# Side-chain replacements in a minibinder against MsrA

The target was peptide methionine sulfoxide reductase MsrA.

Target sequence: MNKKAYFAGGCFWGVQYYFDKLDGVIKTTVGYMGGEKQEPTYKEVCGGDTGHLEALEIIYDSDKTDFETLCKYFFEIHDPTQKNGQGPDIGEQYLSAVFVVDEKQKEITEKLINILKVKGIDVVTKILPAGEFWGAEVYHQKYYEKNGHEPYCHFYTKRF

Starting binder sequence: QKYFSEEEIRYLRKNMKDNFEYFAKRFGLSVDELVELLRKVPRIEDPKMAMHALYYFVKGVLQ

In silico complex, binder last:
Amino acid sequence: MNKKAYFAGGCFWGVQYYFDKLDGVIKTTVGYMGGEKQEPTYKEVCGGDTGHLEALEIIYDSDKTDFETLCKYFFEIHDPTQKNGQGPDIGEQYLSAVFVVDEKQKEITEKLINILKVKGIDVVTKILPAGEFWGAEVYHQKYYEKNGHEPYCHFYTKRF
Amino acid sequence: QKYFSEEEIRYLRKNMKDNFEYFAKRFGLSVDELVELLRKVPRIEDPKMAMHALYYFVKGVLQ
């Protein structure tokens, strides 16, 4: 069964790179979520004041993976303790957040955050209700794959 | 124009300061050394994409 998850963890190029490698992920799309501006462009989001974060929409096969597995991976591929962005990317659009589609996703995210906090990790990731997702321009889709590059501010660190 | 103008370099140095400092630390270079390498990178109008190109140019040079 196909289900959806939404994560924001800095530059969406890097987040997409890592999630495209996971078994059970059917399709990913980079885009914008969290703000009120309709039909935002990359330039508008980068200018600030839209309220939008760079986000990844994941369509996954619930028979092969689940939200908890995806959410653990999300916390393991970025720094969830950085308050002002991700690595060198500073700005509201690069903040860490999980956009939850239902109460179950919220409860799982809260549980995982609590586990990390017990381990001494000062998680600042926001839990936000999922709203309208705006797909980014085609140029941004699968950017690292298309260019044969690897992210420089996203890397895997086992946290669970 | 194939390469960044001096005005564009000053703009990037000011507005992408955190990227230059991050890359400098990562590569063991000074910001001035990174700016000299940026002069060899084909120009890109978008600042974020320009910094991305700089990163991979430097990585390639140092290997």
């Amino acid at each position: 069964m196909n289900k959806k998850a939404y994560f924001a963890g800095g530059c969406f190029w890097g987040v997409q790179y890592y999630f495209d490698k996971l078994d059970g992920v059917i399709k990913t799309t980079v885009g914008y979520m969290g703000g009120e501006k309709q039909e935002p462009t990359y330039k508008e989001v980068c200018g600030g004041d839209t309220g939008h974060l760079e986000a990844l929409e994941i369509i996954y096969d619930s028979d092969k993976t689940d939200f908890e597995t995806l959410c653990k991976y999300f916390f393991e591929i970025h720094d969830p303790t950085q308050k002002n962005g991700q690595g060198p990317d500073i700005g509201e659009q690069y903040l860490s957040a999980v956009f939850v589609v239902d109460e179950k996703q919220k409860e799982i995210t809260e549980k995982l955050i609590n586990i990390l906090k017990v381990k001494g990790i000062d998680v600042v990731t926001k839990i936000l209700p999922a709203g309208e997702f705006w797909g980014a321009e085609v140029y941004h889709q699968k950017y690292y794959e298309k260019n044969g590059h690897e992210p420089y501010c996203h890397f895997y660190t086992k946290r669970f | 124009q194939k390469y960044f103008s001096e005005e564009e370099i000053r703009y990037l140095r000011k507005n992408m300061k955190d990227n230059f400092e991050y890359f400098a630390k990562r590569f063991g270079l000074s910001v001035d050394e990174l700016v000299e390498l940026l002069r060899k990178v084909p120009r890109i109008e978008d600042p974020k994409m320009a910094m991305h190109a700089l990163y991979y140019f430097v990585k390639g040079v140092l290997q």

All structures, and every verdict on whether a replacement helped, hurt or preserved binding, were computed rather than measured.

## Asp18Leu and Tyr56Asn

The starting design served as the first baseline. In its helix 1, Asp18 lay against target Ile90. In helix 3, Tyr56 touched target Tyr144 and His149 and hydrogen-bonded to the backbone of Glu150.

Replacing them with leucine and asparagine left predicted affinity about the same, and the baseline was kept. Leu18 met target Pro88 instead, while Asn56 lost Tyr144 but retained His149 and the backbone bond. Elsewhere, binder Asn19 gained a hydrogen bond to target Tyr152 as binder Tyr22 lost its own, and binder Lys59 formed a salt bridge with target Glu150. Gains and losses may have cancelled.

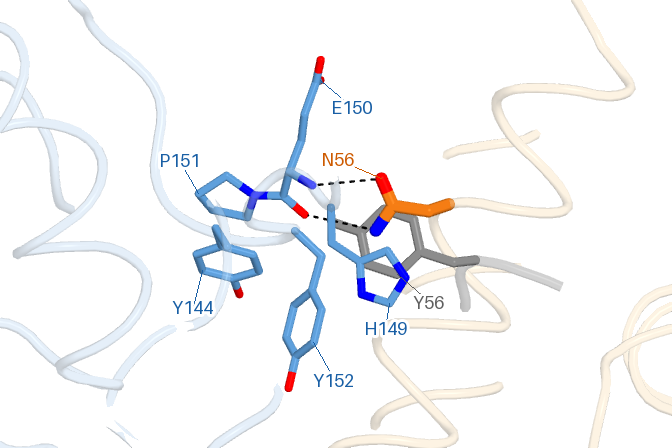
Tyr56Asn, with the old side chain in gray, the new one in orange, and target residues including Tyr144, His149 and Glu150 in blue. Only one of the repeated predictions is pictured each time, with dashes for its possible hydrogen bonds; the description keeps to bonds found in a majority of the models.

## Arg26Trp and His52Trp

This mutant put tryptophan at two binder positions. Arg26, in helix 1, had hydrogen-bonded to the backbone of target Tyr152. His52, in helix 3, had sat among target Trp13, Tyr143, Tyr144 and Tyr152.

The pair was predicted to weaken binding and was dropped. The binder could not be placed reliably, so its new contacts were unknown. A bulky indole may have crowded the aromatic rings around position 52.

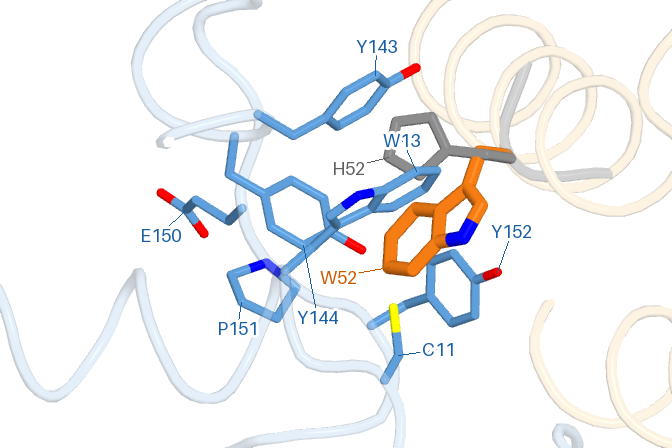
His52Trp, laid onto the baseline's pose, with target Trp13, Tyr143, Tyr144 and Tyr152.

## Asp18Ile and His52Asp

Binder Asp18, beside target Ile90, became isoleucine, and binder His52, within the target's aromatic cluster, became aspartate.

Predicted affinity rose, and this mutant became the baseline. Ile18 covered both Pro88 and Ile90 in a target loop, while Asp52 hydrogen-bonded to target Tyr143 and His149. Binder Lys48 gained a hydrogen bond to target Tyr152, and binder Asn19 drew back from Pro88. A hydrocarbon side chain plausibly suited the nonpolar loop residues, and a small carboxylate could use the polar edges of the rings. Either replacement, or both, could have supplied the gain.

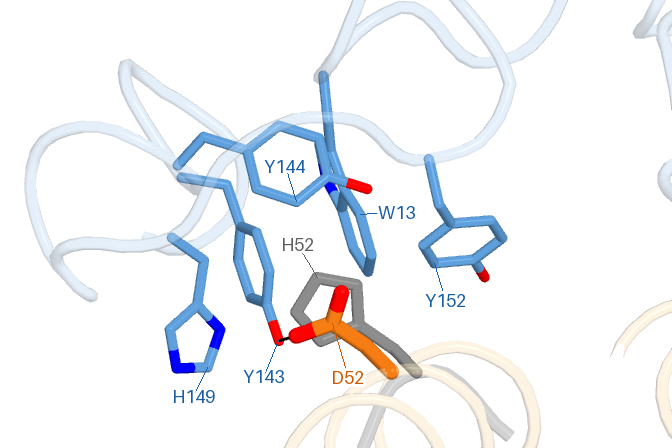
His52Asp among target Trp13, Tyr143, Tyr144 and His149.

## Phe23Tyr and Asp52Pro

Tyrosine replaced binder Phe23, which rested against target Tyr152 from helix 1. Proline replaced binder Asp52, the partner of target Tyr143 and His149.

Predicted affinity fell sharply, and neither replacement was kept. No dependable bound arrangement emerged. Proline was the likelier cause, since it disrupts helical backbone hydrogen bonding and cannot reproduce a carboxylate's contacts.

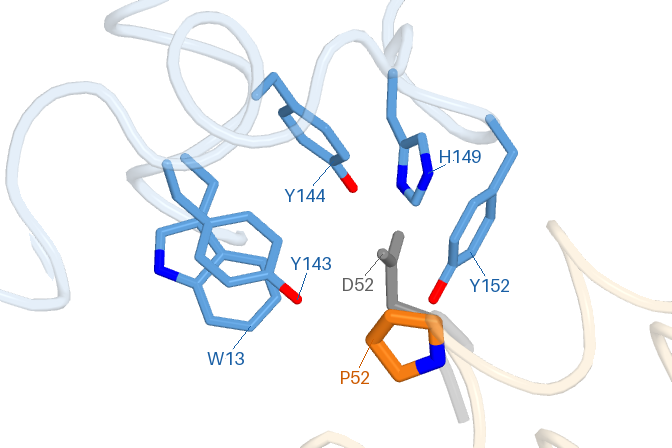
Asp52Pro, superimposed on the baseline's pose, near target Tyr143 and His149.

## Tyr22Val and Lys48Val

Two large binder residues became valine. Tyr22, in helix 1, had touched target Pro88 and bonded to the Tyr152 backbone. Lys48, in helix 3, had lain along target Cys11 and Trp13, with a salt bridge to Asp89 and a hydrogen bond to Tyr152.

The mutant was expected to hurt binding greatly, so the baseline stood. Its position on the target was uncertain. Valine, short and uncharged, probably could not reach the same partners, and it also favors helices less than lysine does.

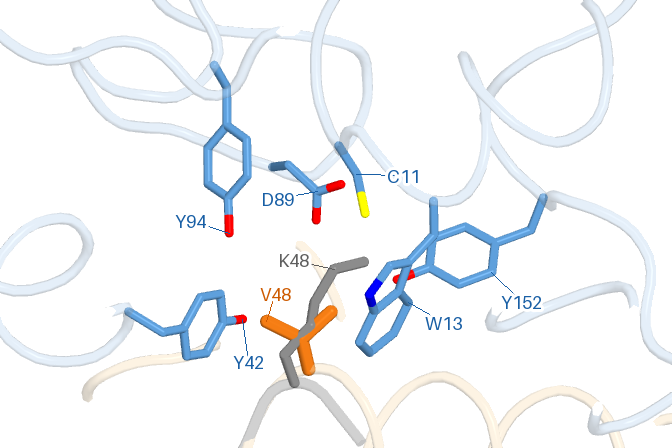
Lys48Val with target Cys11, Trp13, Asp89 and Tyr152.

## Lys48Met and Asp52Trp

Binder Lys48, paired with target Asp89, became methionine, and binder Asp52, bonded to target Tyr143 and His149, became tryptophan.

Together they were predicted to impair binding severely and were discarded. The modelled placement was too uncertain to give contacts. Methionine offered much of lysine's length without its charge, and tryptophan may again have been too large for position 52.

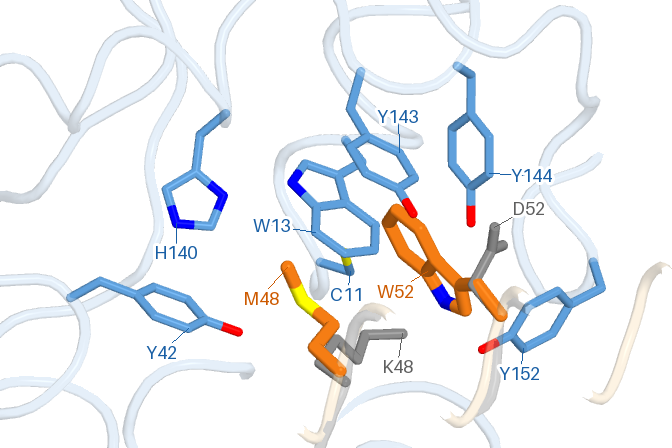
Asp52Trp and Lys48Met, overlaid on the baseline's pose, with target Cys11, Trp13, Tyr143 and Tyr144.

## Tyr22Phe and Ala24Ser

Binder Tyr22, which touched target Pro88 and bonded to the Tyr152 backbone, lost its hydroxyl. Ala24, a helix 1 residue without lasting target contact, gained one.

This mutant was predicted to strengthen binding, and both replacements entered the baseline. Phe22 gave up the hydrogen bond and nestled against target Pro88 and Tyr152, while Ser24 still made no steady contact. Binder Tyr56 also met Tyr152, although the hydrogen bonds from binder Lys48 to Tyr152 and from binder Asp52 to target His149 disappeared. A plain ring may have fitted this site better, but an indirect contribution from Ser24 could not be excluded.

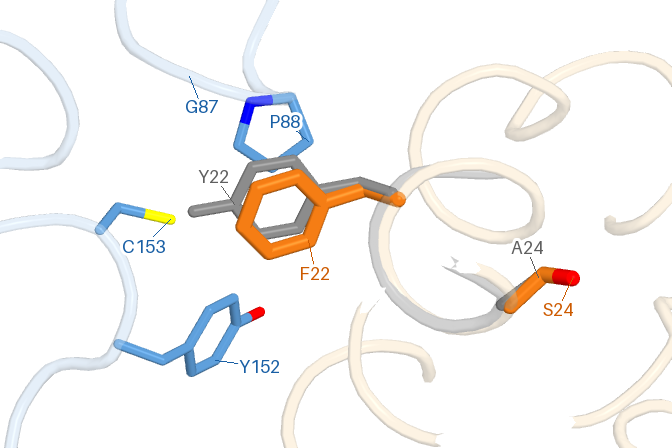
Tyr22Phe and Ala24Ser, shown with target Gly87, Pro88, Tyr152 and Cys153.

## Asn19His and Tyr56Thr

Histidine replaced binder Asn19, which only grazed target Pro88 and Asp89. Threonine replaced binder Tyr56, which touched target His149 and Tyr152 and bonded to the Glu150 backbone.

The pair was predicted to improve binding and was carried forward. His19 fitted against target Pro88, Asp89 and Tyr152, hydrogen-bonding to Asp89 and Tyr152. Thr56 bonded to target His149. Binder Asp52 regained its own bond to His149 while leaving target Trp13 and Tyr144, and binder Lys59 formed a salt bridge with target Glu150. The imidazole, able to donate and accept hydrogen bonds, seemed well suited to linking two target loops, and the smaller threonine may have let its neighbors settle.

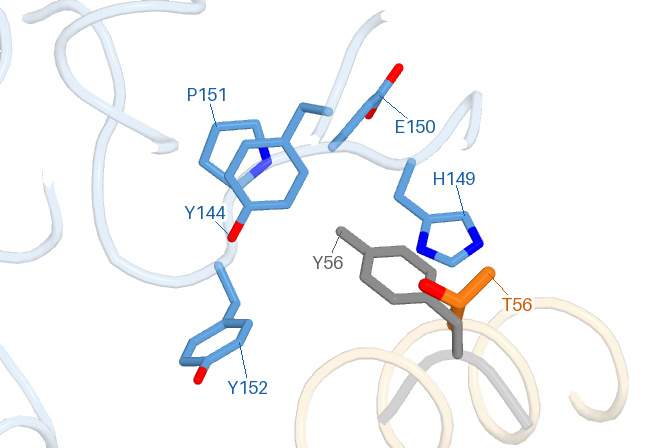
Tyr56Thr beside target His149, Glu150 and Tyr152.

## His19Leu and Lys48Tyr

Binder His19, the link between target Asp89 and Tyr152, became leucine. Binder Lys48, which ran past target Cys11 and Trp13 to Asp89, became tyrosine.

Predicted affinity fell, leaving the baseline unchanged. Leu19 still touched target Pro88 and Tyr152 but made no hydrogen bonds, and Tyr48 lay against target Tyr94 instead of lysine's partners. Depriving Asp89 of its polar partners was a likely cost.

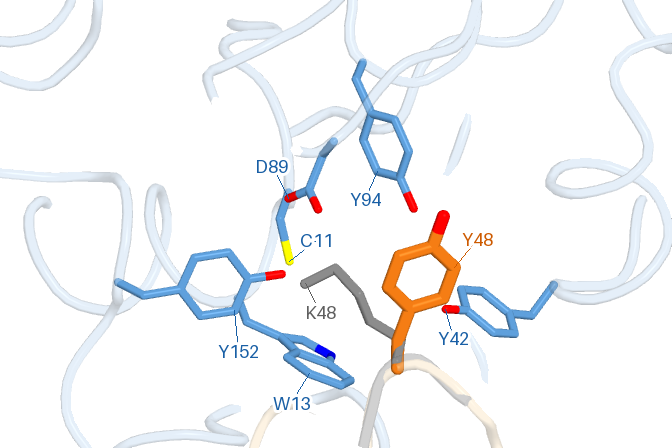
Lys48Tyr with target Cys11, Trp13, Asp89 and Tyr94.

## Lys48Ile and Tyr55Ser

In the binder's helix 3, isoleucine replaced Lys48, the salt-bridge partner of target Asp89, and serine replaced Tyr55, which leaned on target Tyr152.

These replacements were expected to hurt and were not adopted. Ile48 reached only target Trp13, while Ser55 stayed against Tyr152. Binder Asp52 picked up target Tyr144, but binder His19 fitted less closely to Asp89, and the Thr56 hydrogen bond and Lys59 salt bridge were lost. The result again suggested a need for lysine's charge and reach, though removing the ring at 55 may also have mattered.

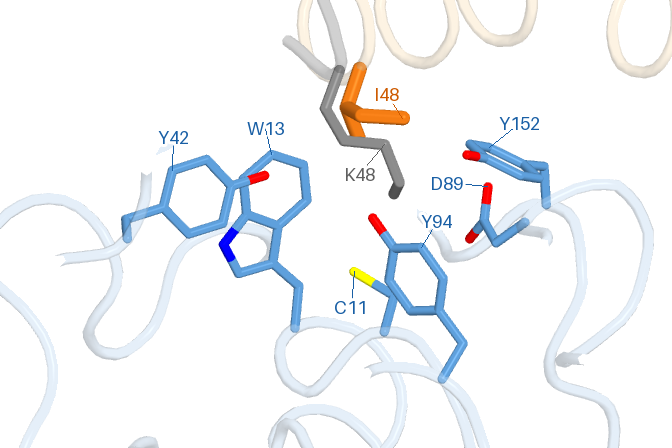
Lys48Ile with target Cys11, Trp13 and Asp89.

## Asp46Met and Asp52Arg

Asp46, in a binder loop that just brushed target Tyr42, became methionine. Binder Asp52, bonded to target Tyr143 and His149, became arginine.

A steep fall in predicted affinity followed, and the mutant was set aside. It had no trustworthy bound position. Arginine's length and reversed charge probably conflicted with a site that had accommodated a short carboxylate.

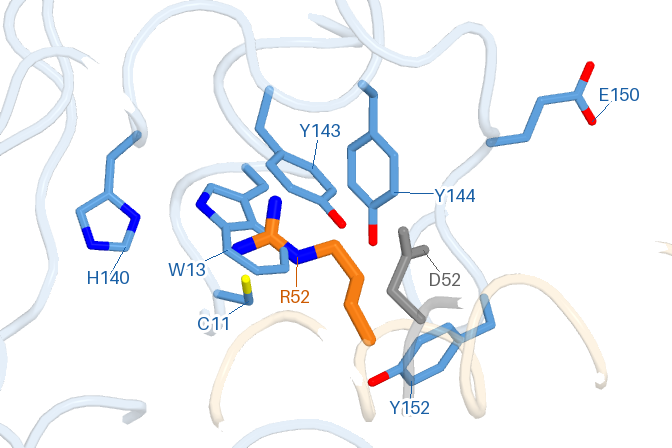
Asp52Arg, placed on the baseline's pose, among target Trp13, His140, Tyr143 and Tyr144.

## His19Leu and Thr56Tyr

Leucine again replaced binder His19, which bonded to target Asp89 and Tyr152. Binder Thr56, bonded to target His149, reverted to tyrosine.

The combination was predicted to weaken binding, and the baseline was retained. Leu19 kept only nonpolar contact with target Pro88 and Tyr152. Tyr56 touched His149 but bonded to the Glu150 backbone instead. Binder Lys48 also sat less snugly against target Cys11 and Asp89, as did binder Asp52 against His149. Leucine apparently could not substitute for histidine's hydrogen bonds, although the reversion might have shared the blame.

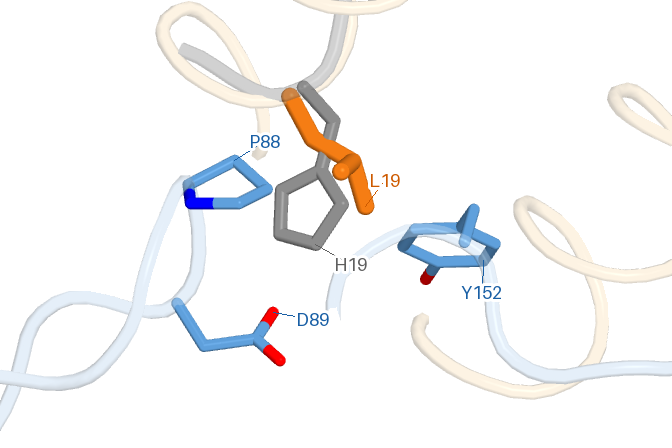
His19Leu beside target Pro88, Asp89 and Tyr152.

## Ile18Tyr and Met49Phe

Aromatic residues replaced binder Ile18, which covered target Pro88 and Ile90, and Met49 of helix 3, which lay among target Trp13, Tyr139 and Tyr143.

Predicted affinity was essentially unchanged, and so the baseline stayed. Both new rings preserved the old contacts. Phe49 also reached target His140 and binder Phe22 met target Cys153, while binder Lys48 loosened against Asp89. Both sites seemed to tolerate these rings, but extra contacts brought no clear benefit.

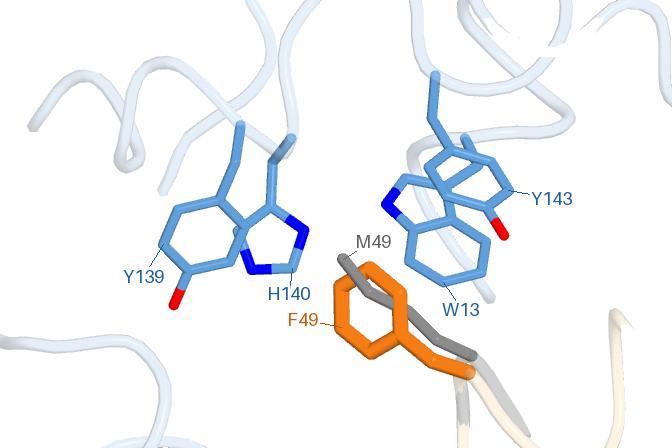
Met49Phe among target Trp13, Tyr139, His140 and Tyr143.

## Met49Leu and Thr56Tyr

Binder Met49, in contact with target Trp13, Tyr139 and Tyr143, became leucine, and binder Thr56, the partner of target His149, became tyrosine.

This mutant was predicted to weaken binding greatly and was rejected. Leu49 lost Tyr139, and Tyr56 again exchanged the His149 hydrogen bond for one to the Glu150 backbone. Binder His19 parted from target Tyr152 and binder Lys48 loosened against Asp89, although binder Asp52 gained target Trp13 and Tyr144. Branched leucine may have spanned the aromatic site less well than methionine or phenylalanine, but its effect was not separated from that of Tyr56.

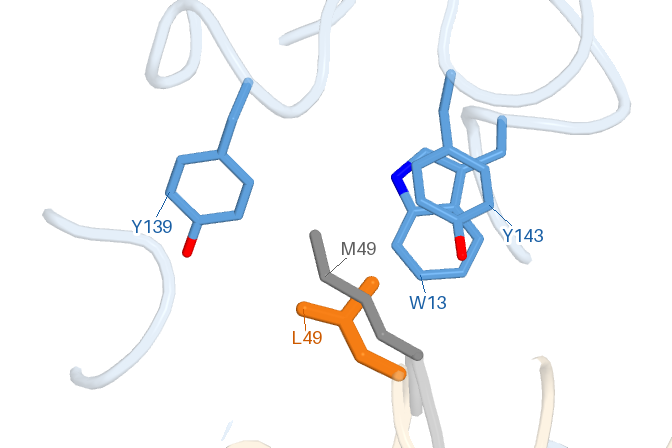
Met49Leu with target Trp13, Tyr139 and Tyr143.

## Asp46Trp and Met49Tyr

Tryptophan replaced binder Asp46, at the fringe of target Tyr42. Tyrosine replaced binder Met49 amid target Trp13, Tyr139 and Tyr143.

Predicted affinity fell far below the baseline's, and neither was retained. Trp46 met target Lys43, while Tyr49 held Trp13 and Tyr139 but lost Tyr143. Binder Asp52 shifted its contacts toward target Trp13 and Tyr144, and binder His19 and Lys48 both fitted less closely to Asp89. Since phenylalanine had been tolerated at 49, ring size alone was a poor explanation. The added hydroxyl or the bulky loop residue may have disturbed the fit.

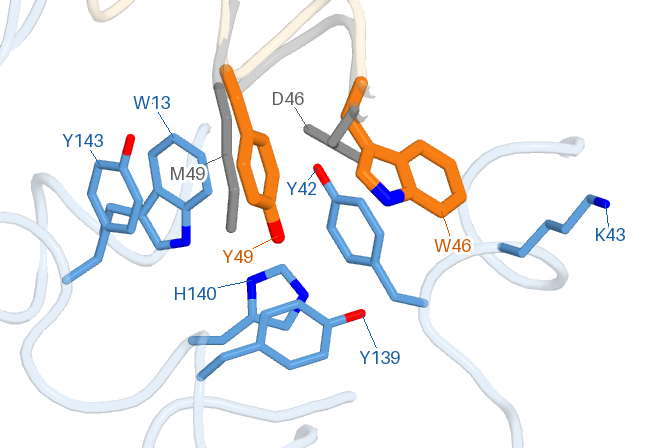
Met49Tyr and Asp46Trp with target Trp13, Tyr42, Lys43, Tyr139 and Tyr143.

## Phe22Ile and Phe23Leu

Aliphatic residues replaced neighboring rings in the binder's helix 1. Phe22 had touched target Pro88 and Tyr152, and Phe23 had touched Tyr152.

The pair was predicted to impair binding and was not kept. Ile22 retained only Pro88, Leu23 still reached Tyr152, and binder His19 eased away from target Asp89. Flat rings probably enclosed Tyr152 better than branched chains did.

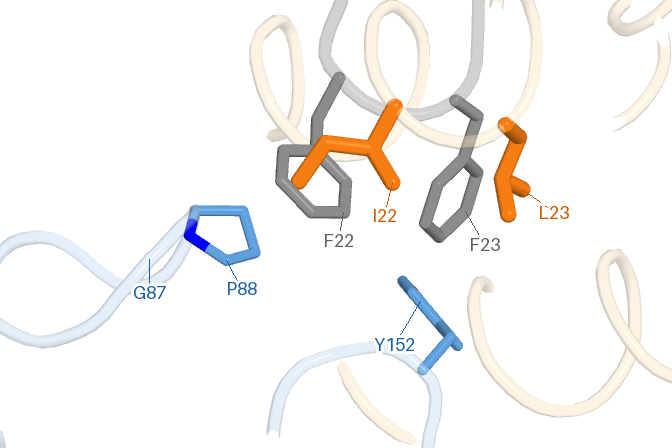
Phe22Ile and Phe23Leu beside target Gly87, Pro88 and Tyr152.

## The best design and what MsrA wanted from a binder

The best design was the baseline established by Asn19His and Tyr56Thr, which also carried Asp18Ile, Tyr22Phe, Ala24Ser and His52Asp. Its predicted binding was far better than the starting design's, and its interface was modelled with confidence.

Final binder sequence: QKYFSEEEIRYLRKNMKIHFEFFSKRFGLSVDELVELLRKVPRIEDPKMAMDALYTFVKGVLQ

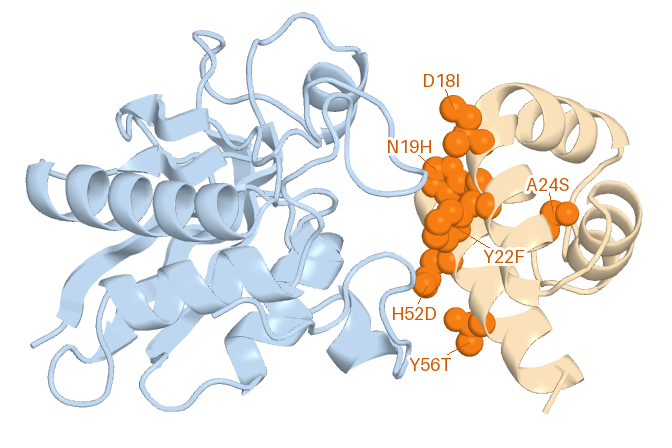
The whole final complex, with the target in pale blue, the binder in pale orange, and side chains that differ from the start as orange spheres.

Because replacements came in pairs, preferences at single positions remained inferences. On binder helix 1, the predictions favored a hydrophobic residue at 18 over target Pro88 and Ile90, and histidine at 19 to link target Asp89 and Tyr152. They favored surrounding Tyr152 with the binder's aromatic rings, Phe22, Phe23 and Tyr55 from helix 3, while binder Arg26 bonded to its backbone.

On binder helix 3, they favored lysine at 48, reaching past target Cys11 and Trp13 to Asp89, and methionine or phenylalanine at 49, spanning target Trp13, Tyr139 and Tyr143. Small polar residues suited the next sites, with aspartate at 52 bonding to target Tyr143 and His149, and threonine at 56 bonding to His149. Binder Lys59 added a salt bridge to target Glu150.

The predictions disfavored mutants that removed the positive charge at binder position 48, put proline, tryptophan or arginine at 52, placed leucine at 19, used leucine or tyrosine at 49, or stripped away the rings around target Tyr152.